# Molecular recognition of a DUF952 protein by a minibinder

The target is a DUF952 domain-containing protein from Kitasatospora, and the sequence shown may be a single domain of it.

Target: MILHLAPLDDWLRDPGRPYSATSLLTDGYIHCSPDEPTALAVANVFFAAAPDPLMALLIEEDRVEPMIRWEAPTGDRPPGTAPDVLFPHIYGRLNRTAVVGLEKLERGPDGRWARFLPWS

Starting binder, 73 residues: PSRRRRLRRLSPRELRRLIVELRQQFPGATEDEIRRVIDAILDHPEFEADEDEDPVEAVLRFRAELRARPRAQ

Backbone model:
Amino acid sequence: MILHLAPLDDWLRDPGRPYSATSLLTDGYIHCSPDEPTALAVANVFFAAAPDPLMALLIEEDRVEPMIRWEAPTGDRPPGTAPDVLFPHIYGRLNRTAVVGLEKLERGPDGRWARFLPWS
Amino acid sequence: PSRRRRLRRLSPRELRRLIVELRQQFPGATEDEIRRVIDAILDHPEFEADEDEDPVEAVLRFRAELRARPRAQ
């Protein structure tokens, strides 16, 4: 199970086509996280001001059609992640059949992203 | 008069030119991975080209516009 963070509107856009993120077009891959603690750290570093709702796409790695490469962070390692963390990068648009669930990120009292909630 | 249009496909020559350009941006990427980037650009809902615009230049211009936007990771 790997996680990709996206605003809900990005996930809902164009549901008849594979999912795309801007990073695919600019960086060559879709950014993912290896686990929830790492995804939470990424959310607080890069999505602190993101519009609600911010979602975690729960991705079954074996169902992903494009190549996945596990790579070191591009640039500085996000604070709050393990020093030797590797990030799964999806080198292509994500087939929606690989997404097995969604969770919503919830802010805590200090305004930071604090946890993942089931989405219905 | 010139107007914007959706490009859905590139000719083989246009595709080869674009792969050469984008390989310089993603030097570790395979040709198939670069083709997937190109497909994602062509399918992007905001991507349009002027009717008389070179399709390769349209793709490169759109990518440059995306790179210039503020980013969330």

The site includes a short helix bearing the target's Leu24, Leu25, Thr26 and Asp27, followed by Gly28. Around it lie Arg17, Arg69, Arg93, Tyr91, Phe46 and Phe47. The binder meets this surface mainly through its second and third helices and adjoining loops.

All structures and binding outcomes here are computer predictions, not measurements. Each variant is compared with the current lead, initially the starting binder, and its edits are dropped unless it becomes the new lead.

## 1. E33K

In the binder's second helix, Glu33 forms a salt bridge with the target's Arg69 and rests against Tyr91. Once E33K is made, the predicted interaction is severely undermined. No reliable pose emerges, probably because lysine places a positive charge beside the arginine.

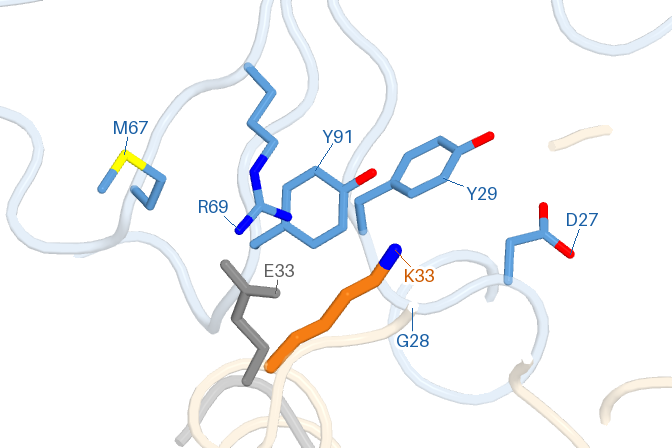
E33K overlaid on the lead's pose near Arg69 and Tyr91, with the old side chain gray, the new one orange and target residues blue. Dashes in these pictures mark polar contacts in a single prediction; the text follows the consensus of the predictions, so the two can differ.

## 2. F26W, D39E and R67V

The binder's loop residue Phe26 lies against the target's Thr26, Asp27 and Gly28. Its Asp39 grazes Arg93, while Arg67, in the third helix, leans on Thr26. With these edits in place, the binder is expected to bind far worse. Its placement becomes uncertain; tryptophan's bulk or valine's short reach could be responsible.

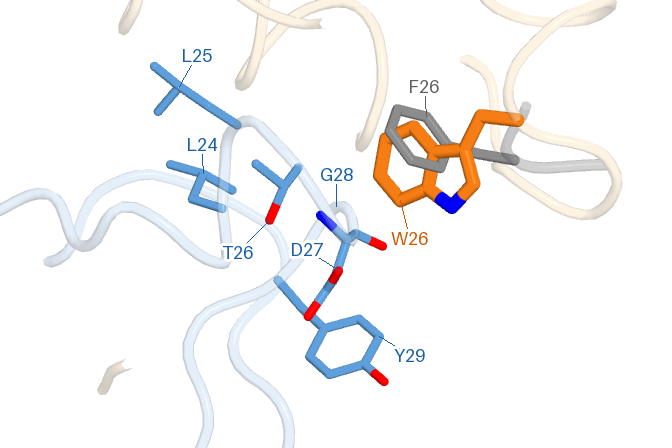
F26W overlaid on the lead's pose near the target's Thr26, Asp27 and Gly28.

## 3. E33Y

This edit replaces the binder glutamate that contacts the target's Arg69 and Tyr91. Introducing E33Y sharply lowers predicted affinity. No dependable pose is found, suggesting that a large ring fits poorly here.

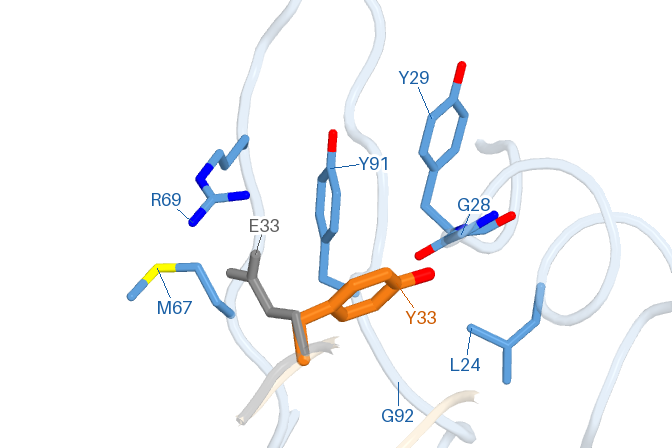
E33Y overlaid on the lead's pose near the target's Arg69 and Tyr91.

## 4. F62I

Phe62, in the binder's third helix, only brushes the target's Leu25. Once F62I is made, the modelled interaction is greatly weakened. The binder has no convincing placement, which so slight a contact does not explain. The ring may instead support the binder's own fold.

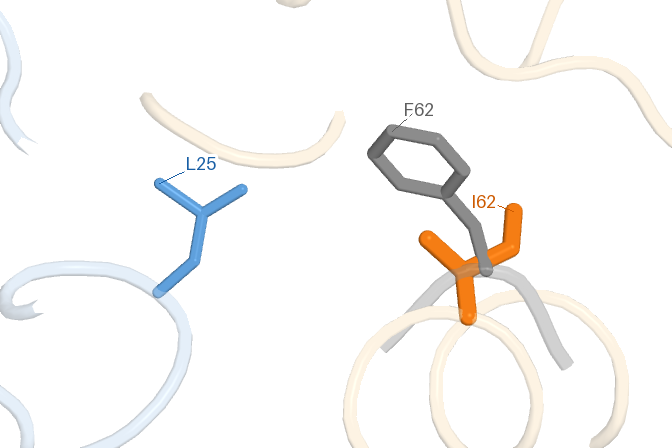
F62I beside the target's Leu25.

## 5. D39F, I41L and A72N

The binder's Asp39 grazes the target's Arg93, Ile41 sits against Leu25, and Ala72, in the tail, meets Phe47. With these edits, the binder is predicted to bind worse.

Phe39 still skims Arg93 and Leu41 keeps Leu25, but Asn72 hardly reaches Phe47. The binder's Ala29 gains Tyr91, while Ala40 loses its packing on Leu25 and Arg93, and Asp43 its packing on Arg93. The second helix may be seated less snugly.

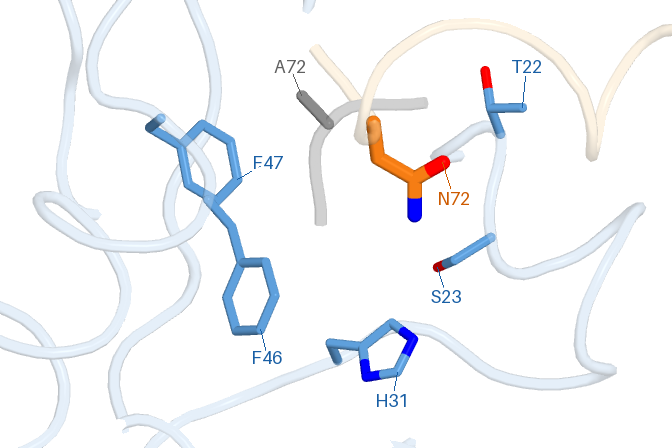
A72N near the target's Phe46 and Phe47.

## 6. F62A, L66V and R67K

Along the binder's third helix, Phe62 brushes the target's Leu25, Leu66 presses against it, and Arg67 meets Thr26. Introducing these edits greatly reduces computed affinity. The pose is unresolved. Each side chain shrinks, which may leave gaps at the interface or within the binder.

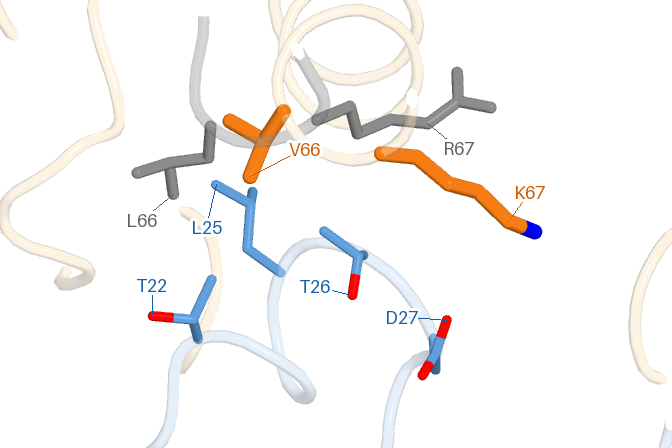
L66V and R67K near the target's Leu25 and Thr26.

## 7. R67N, R71G and Q73M

The binder's Arg67 rests on the target's Thr26, which Arg71 touches lightly. Terminal Gln73 hydrogen-bonds to His31 and lies against Phe46 and Phe47. Once these edits are made, the predicted interaction is much weaker. No clear pose forms. Methionine cannot reproduce the amide's hydrogen bonding and glycine may loosen the tail, but no single cause is isolated.

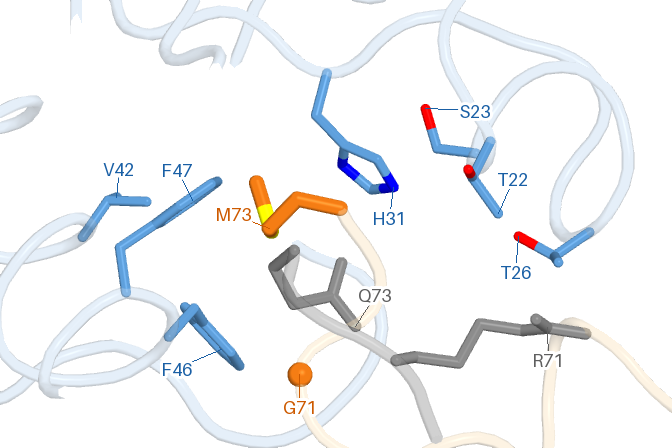
Q73M and R71G near the target's Thr26, His31, Phe46 and Phe47.

## 8. A40Y, R67F and R71T

Ala40, in the binder's second helix, nestles among the target's Leu24, Leu25 and Arg93. Arg67 meets Thr26, and Arg71 skims it. With these edits in place, far poorer binding is expected. The complex has no trustworthy arrangement, possibly because tyrosine overfills the space alanine occupied.

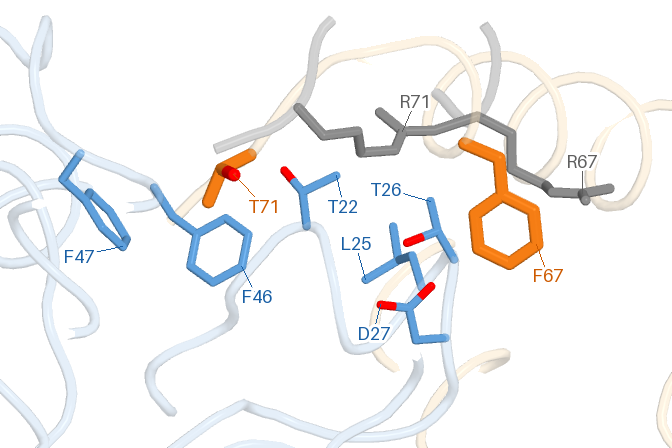
R71T and R67F overlaid on the lead's pose near the target's Thr26.

## 9. F26Y

This edit adds a hydroxyl to the binder ring lying over the target's Thr26, Asp27 and Gly28. Introducing F26Y lowers predicted affinity.

Tyr26 keeps contact with Asp27 and Gly28, and both it and the binder's Arg67 hydrogen-bond to the backbone of Thr26. These bonds may not repay the cost of stripping water from polar groups.

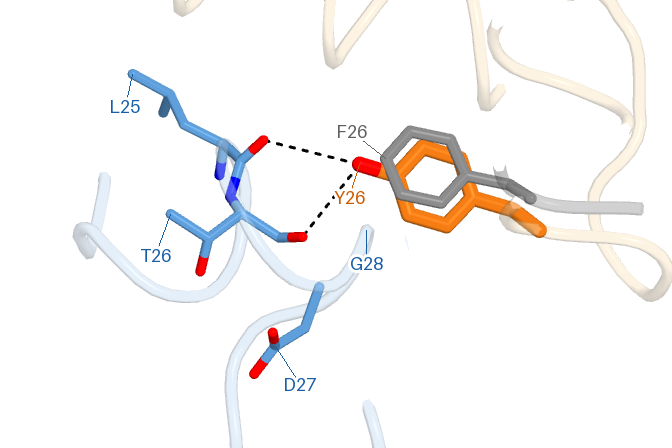
F26Y beside the target's Thr26, Asp27 and Gly28.

## 10. F26S

The binder's Phe26, covering the target's Thr26 through Gly28, becomes serine. Once F26S is made, the computed interaction is badly undermined. No reliable pose remains, plausibly because a small polar side chain cannot supply the nonpolar packing.

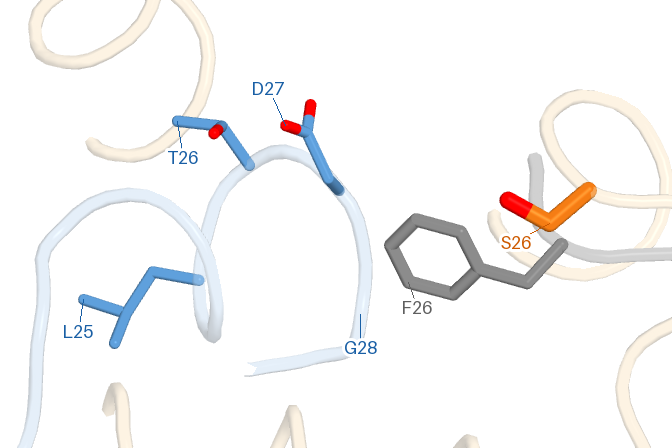
F26S beside the target's Thr26, Asp27 and Gly28.

## 11. F26H, R63Y and R71I

The binder's Phe26 covers the target's Thr26 through Gly28, Arg63 hydrogen-bonds to the backbone of Leu25 and Thr26, and Arg71 grazes Thr26. With these edits, the binder is predicted to bind less well.

It adopts a different pose: His26 meets the target's Pro15, Tyr63 bonds to the backbone of Leu12 and Arg13, and Ile71 rests on Arg13. The replaced residues may have helped fix the original orientation.

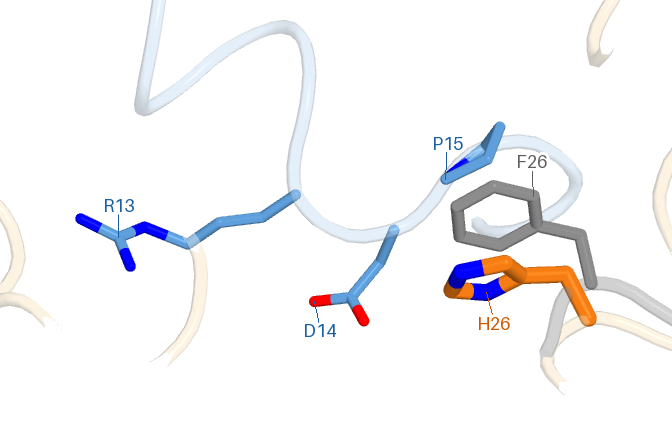
F26H near the target's Arg13, Asp14 and Pro15, with the earlier binder overlaid on the variant's pose.

## 12. F26K, A40Q and D43R

The binder's Phe26 contacts the target's Thr26 through Gly28, and Ala40 fits against Leu24, Leu25 and Arg93. Asp43 forms salt bridges with Arg17 and Arg93. Introducing these edits steeply lowers expected affinity. The placement is uncertain. Repulsion between Arg43 and the target's arginines is one candidate, alongside crowding by Gln40 and loss of the ring.

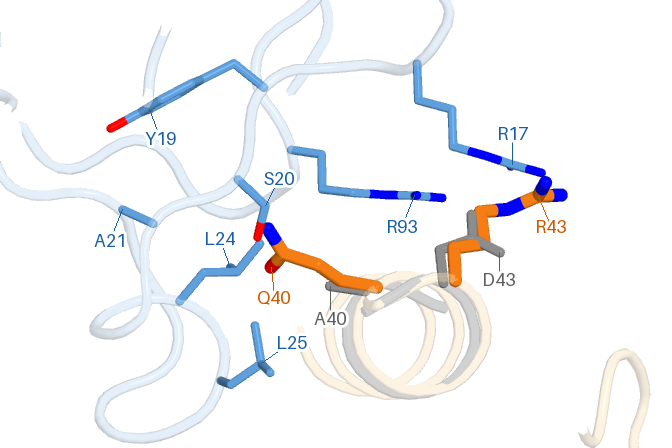
A40Q and D43R overlaid on the lead's pose near the target's Arg17, Leu24, Leu25 and Arg93.

## 13. F26M, R67L and Q73N

The binder's Phe26 and Arg67 both touch the target's Thr26, while Gln73 reaches His31, Phe46 and Phe47. Once these edits are made, the modelled interaction is far weaker. No convincing pose appears. Methionine keeps position 26 nonpolar, so the shorter side chains at 67 and 73 may share the blame.

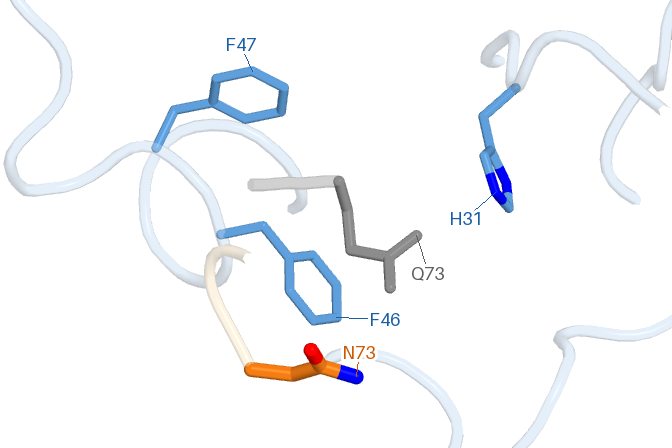
Q73N overlaid on the lead's pose near the target's His31, Phe46 and Phe47.

## 14. R36D

Arg36, in the binder's second helix, lies against the target's Gly92, next to Arg93. With R36D in place, the binder is predicted to bind better, and this variant becomes the current lead.

Asp36 itself makes no lasting contact. The binder's Gly28 backbone gains a hydrogen bond to Arg69, Ala29 meets Tyr91, and Val37 reaches Leu24, although Asp43 loses its Arg17 salt bridge and its packing on Arg93. The charge reversal probably suits this arginine-rich surface and lets the helix settle differently.

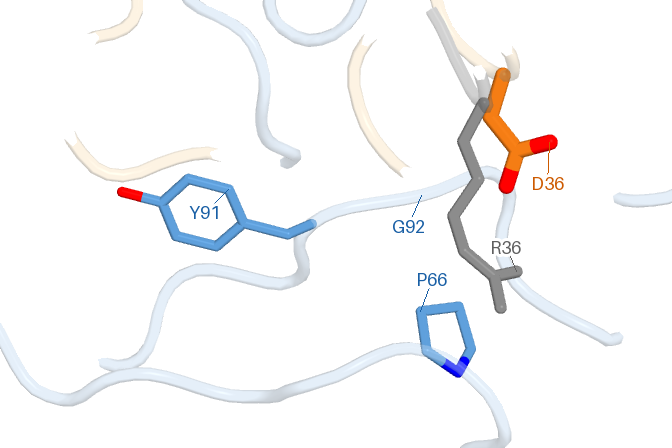
R36D near the target's Tyr91 and Gly92.

## 15. F26L, A29N and D43E

In the binder's loop, Phe26 covers the target's Thr26 through Gly28, and Ala29 touches Tyr91. Asp43 pairs with Arg93. Introducing these edits raises predicted affinity, and all three pass into the current lead.

Leu26 lies against Asp27 and Gly28. Asn29 hydrogen-bonds to the backbone of the target's Gly28 and keeps Tyr91. The longer Glu43 bridges Arg17 and Arg93, and Asp36 now also pairs with Arg93. The binder's Gly28 loses its bond to Arg69, and Gln73 leaves Phe47. The added polar contacts probably help, though no edit can be credited alone.

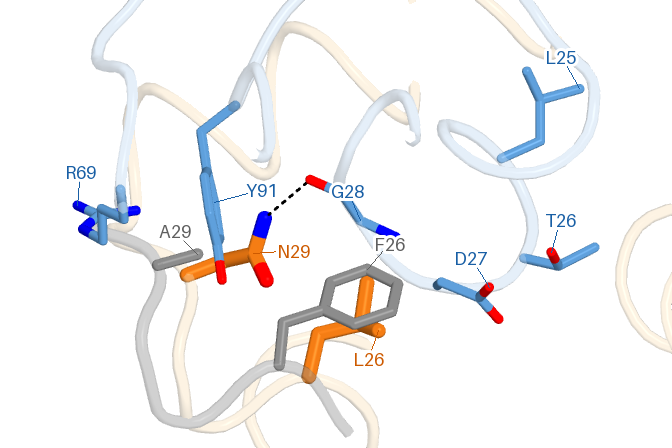
F26L and A29N near the target's Asp27, Gly28 and Tyr91.

## 16. L26Q

The binder's Leu26 rests on the target's Asp27 and Gly28. Once L26Q is made, the predicted interaction is weakened.

Gln26 retains only Asp27. The binder's Leu66 and Arg67 gain contacts with Thr26, but Asp39 loses a salt bridge to Arg93 present in the current lead, and Arg63 stops packing on Leu25. Again, this position appears to prefer a nonpolar side chain.

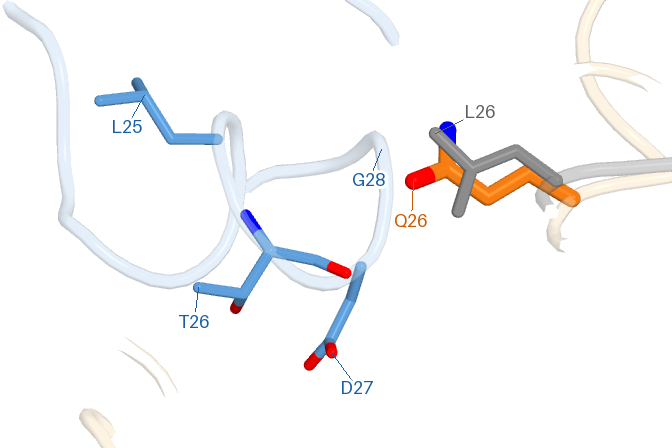
L26Q beside the target's Asp27 and Gly28.

## 17. R23K, D39M and A40G

Arg23, in the binder's first helix, has no stable target contact. Asp39 pairs with the target's Arg93, and Ala40 sits against Leu25 and Arg93. With these edits, weaker binding is expected.

Lys23 stays clear, Met39 touches Arg93 without a salt bridge, and Gly40 only skims the surface. The binder's Asp36 gains Gly92, but Leu26 loses Gly28 and His44 loses Leu25. Lost charge pairing and looser packing may both contribute.

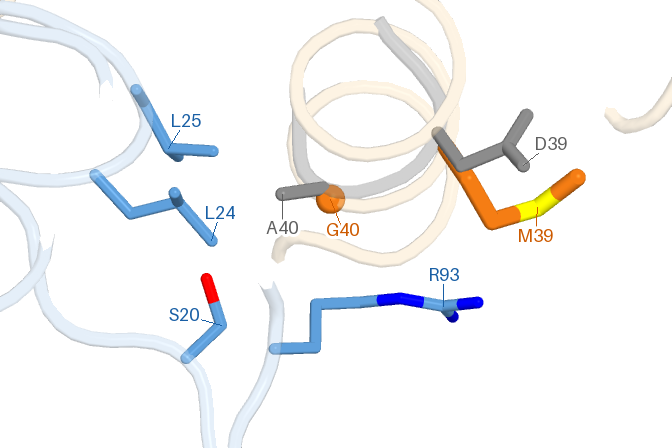
A40G and D39M near the target's Leu25 and Arg93.

## 18. L7V, E31D and E33Q

The binder's Leu7 and Glu31 make no persistent target contact, while Glu33 engages the target's Arg69 and Tyr91. Introducing these edits leaves predicted affinity about the same, so the current lead stands.

Val7 and Asp31 remain uninvolved, and Gln33 keeps Tyr91 without the salt bridge. The binder's Gly28 backbone bonds to Arg69 again, perhaps compensating, while Leu66 loses a contact with Thr22. The earlier results with lysine and tyrosine may thus reflect positive charge and bulk more than a missing salt bridge.

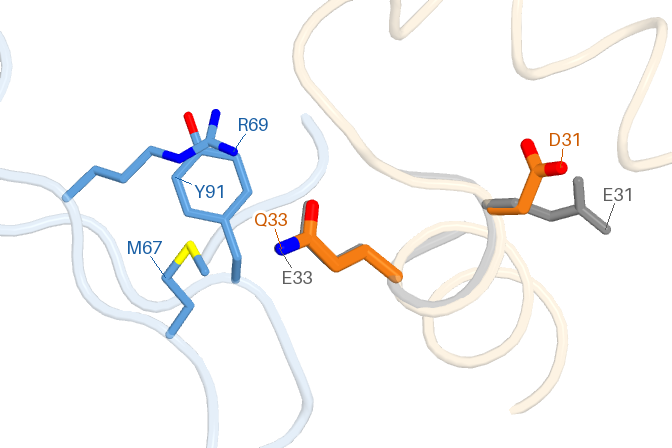
E33Q and E31D, with the target's Met67, Arg69 and Tyr91.

## 19. L26F, I41V and R71H

The binder's Leu26 contacts the target's Asp27 and Gly28, Ile41 meets Leu25, and Arg71 brushes Phe46. Once these edits are made, the computed interaction is severely weakened.

Phe26 regains Thr26 and Val41 still touches Leu25, but His71 has no lasting contact and Asn29 stops packing on the target's Gly28. These modest shifts do not explain so large a drop, particularly since earlier leads carried Phe26.

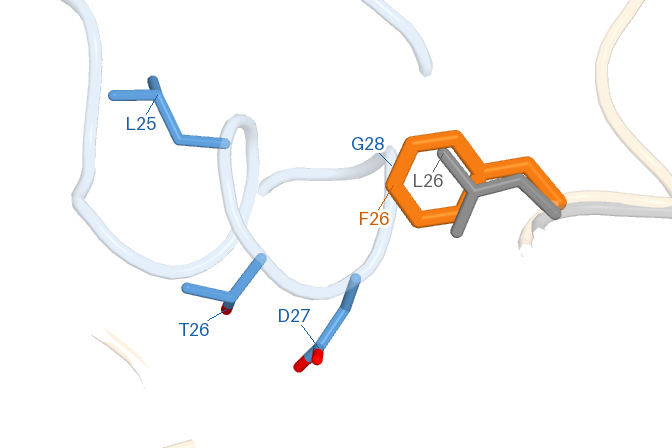
L26F beside the target's Thr26, Asp27 and Gly28.

## What the target asks of a binder

The best design is variant 15, carrying F26L, A29N, R36D and D43E. It is predicted to bind far better than the starting binder, with a confidently modelled interface.

Final binder: PSRRRRLRRLSPRELRRLIVELRQQLPGNTEDEIRDVIDAILEHPEFEADEDEDPVEAVLRFRAELRARPRAQ

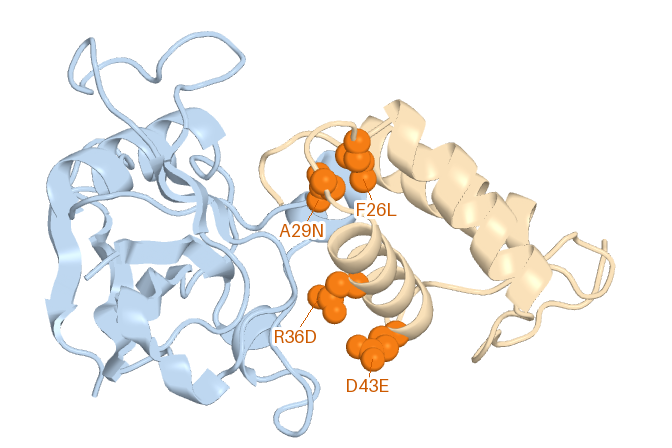
The final complex, with the target pale blue, the binder pale orange and side chains that differ from the start as orange spheres.

The predictions favor a nonpolar cradle for the target's Leu25, built from the binder's Val37, Ala40, Ile41 and Leu66, with His44 alongside. Beside it, acidic residues at 36, 39 and 43 suit the target's Arg93, and glutamate at 43 also reaches Arg17. Position 33 takes glutamate or, apparently, glutamine near Arg69 and Tyr91.

Over the target's Asp27 and Gly28, the favored loop has leucine or phenylalanine at 26, with Asn29 bonding to the backbone in the best design. Arg63 and Arg67 hold the third helix against the target's Leu25 and Thr26. Every variant replacing Arg67 fares far worse in the predictions, though always with other edits present.

The predictions argue against positive charge facing the target's arginines, polar side chains at 26, a bulky ring at 33 and shrinking Phe62. More tentatively, since the evidence comes from combined edits, they also disfavor making Ala40 larger or smaller.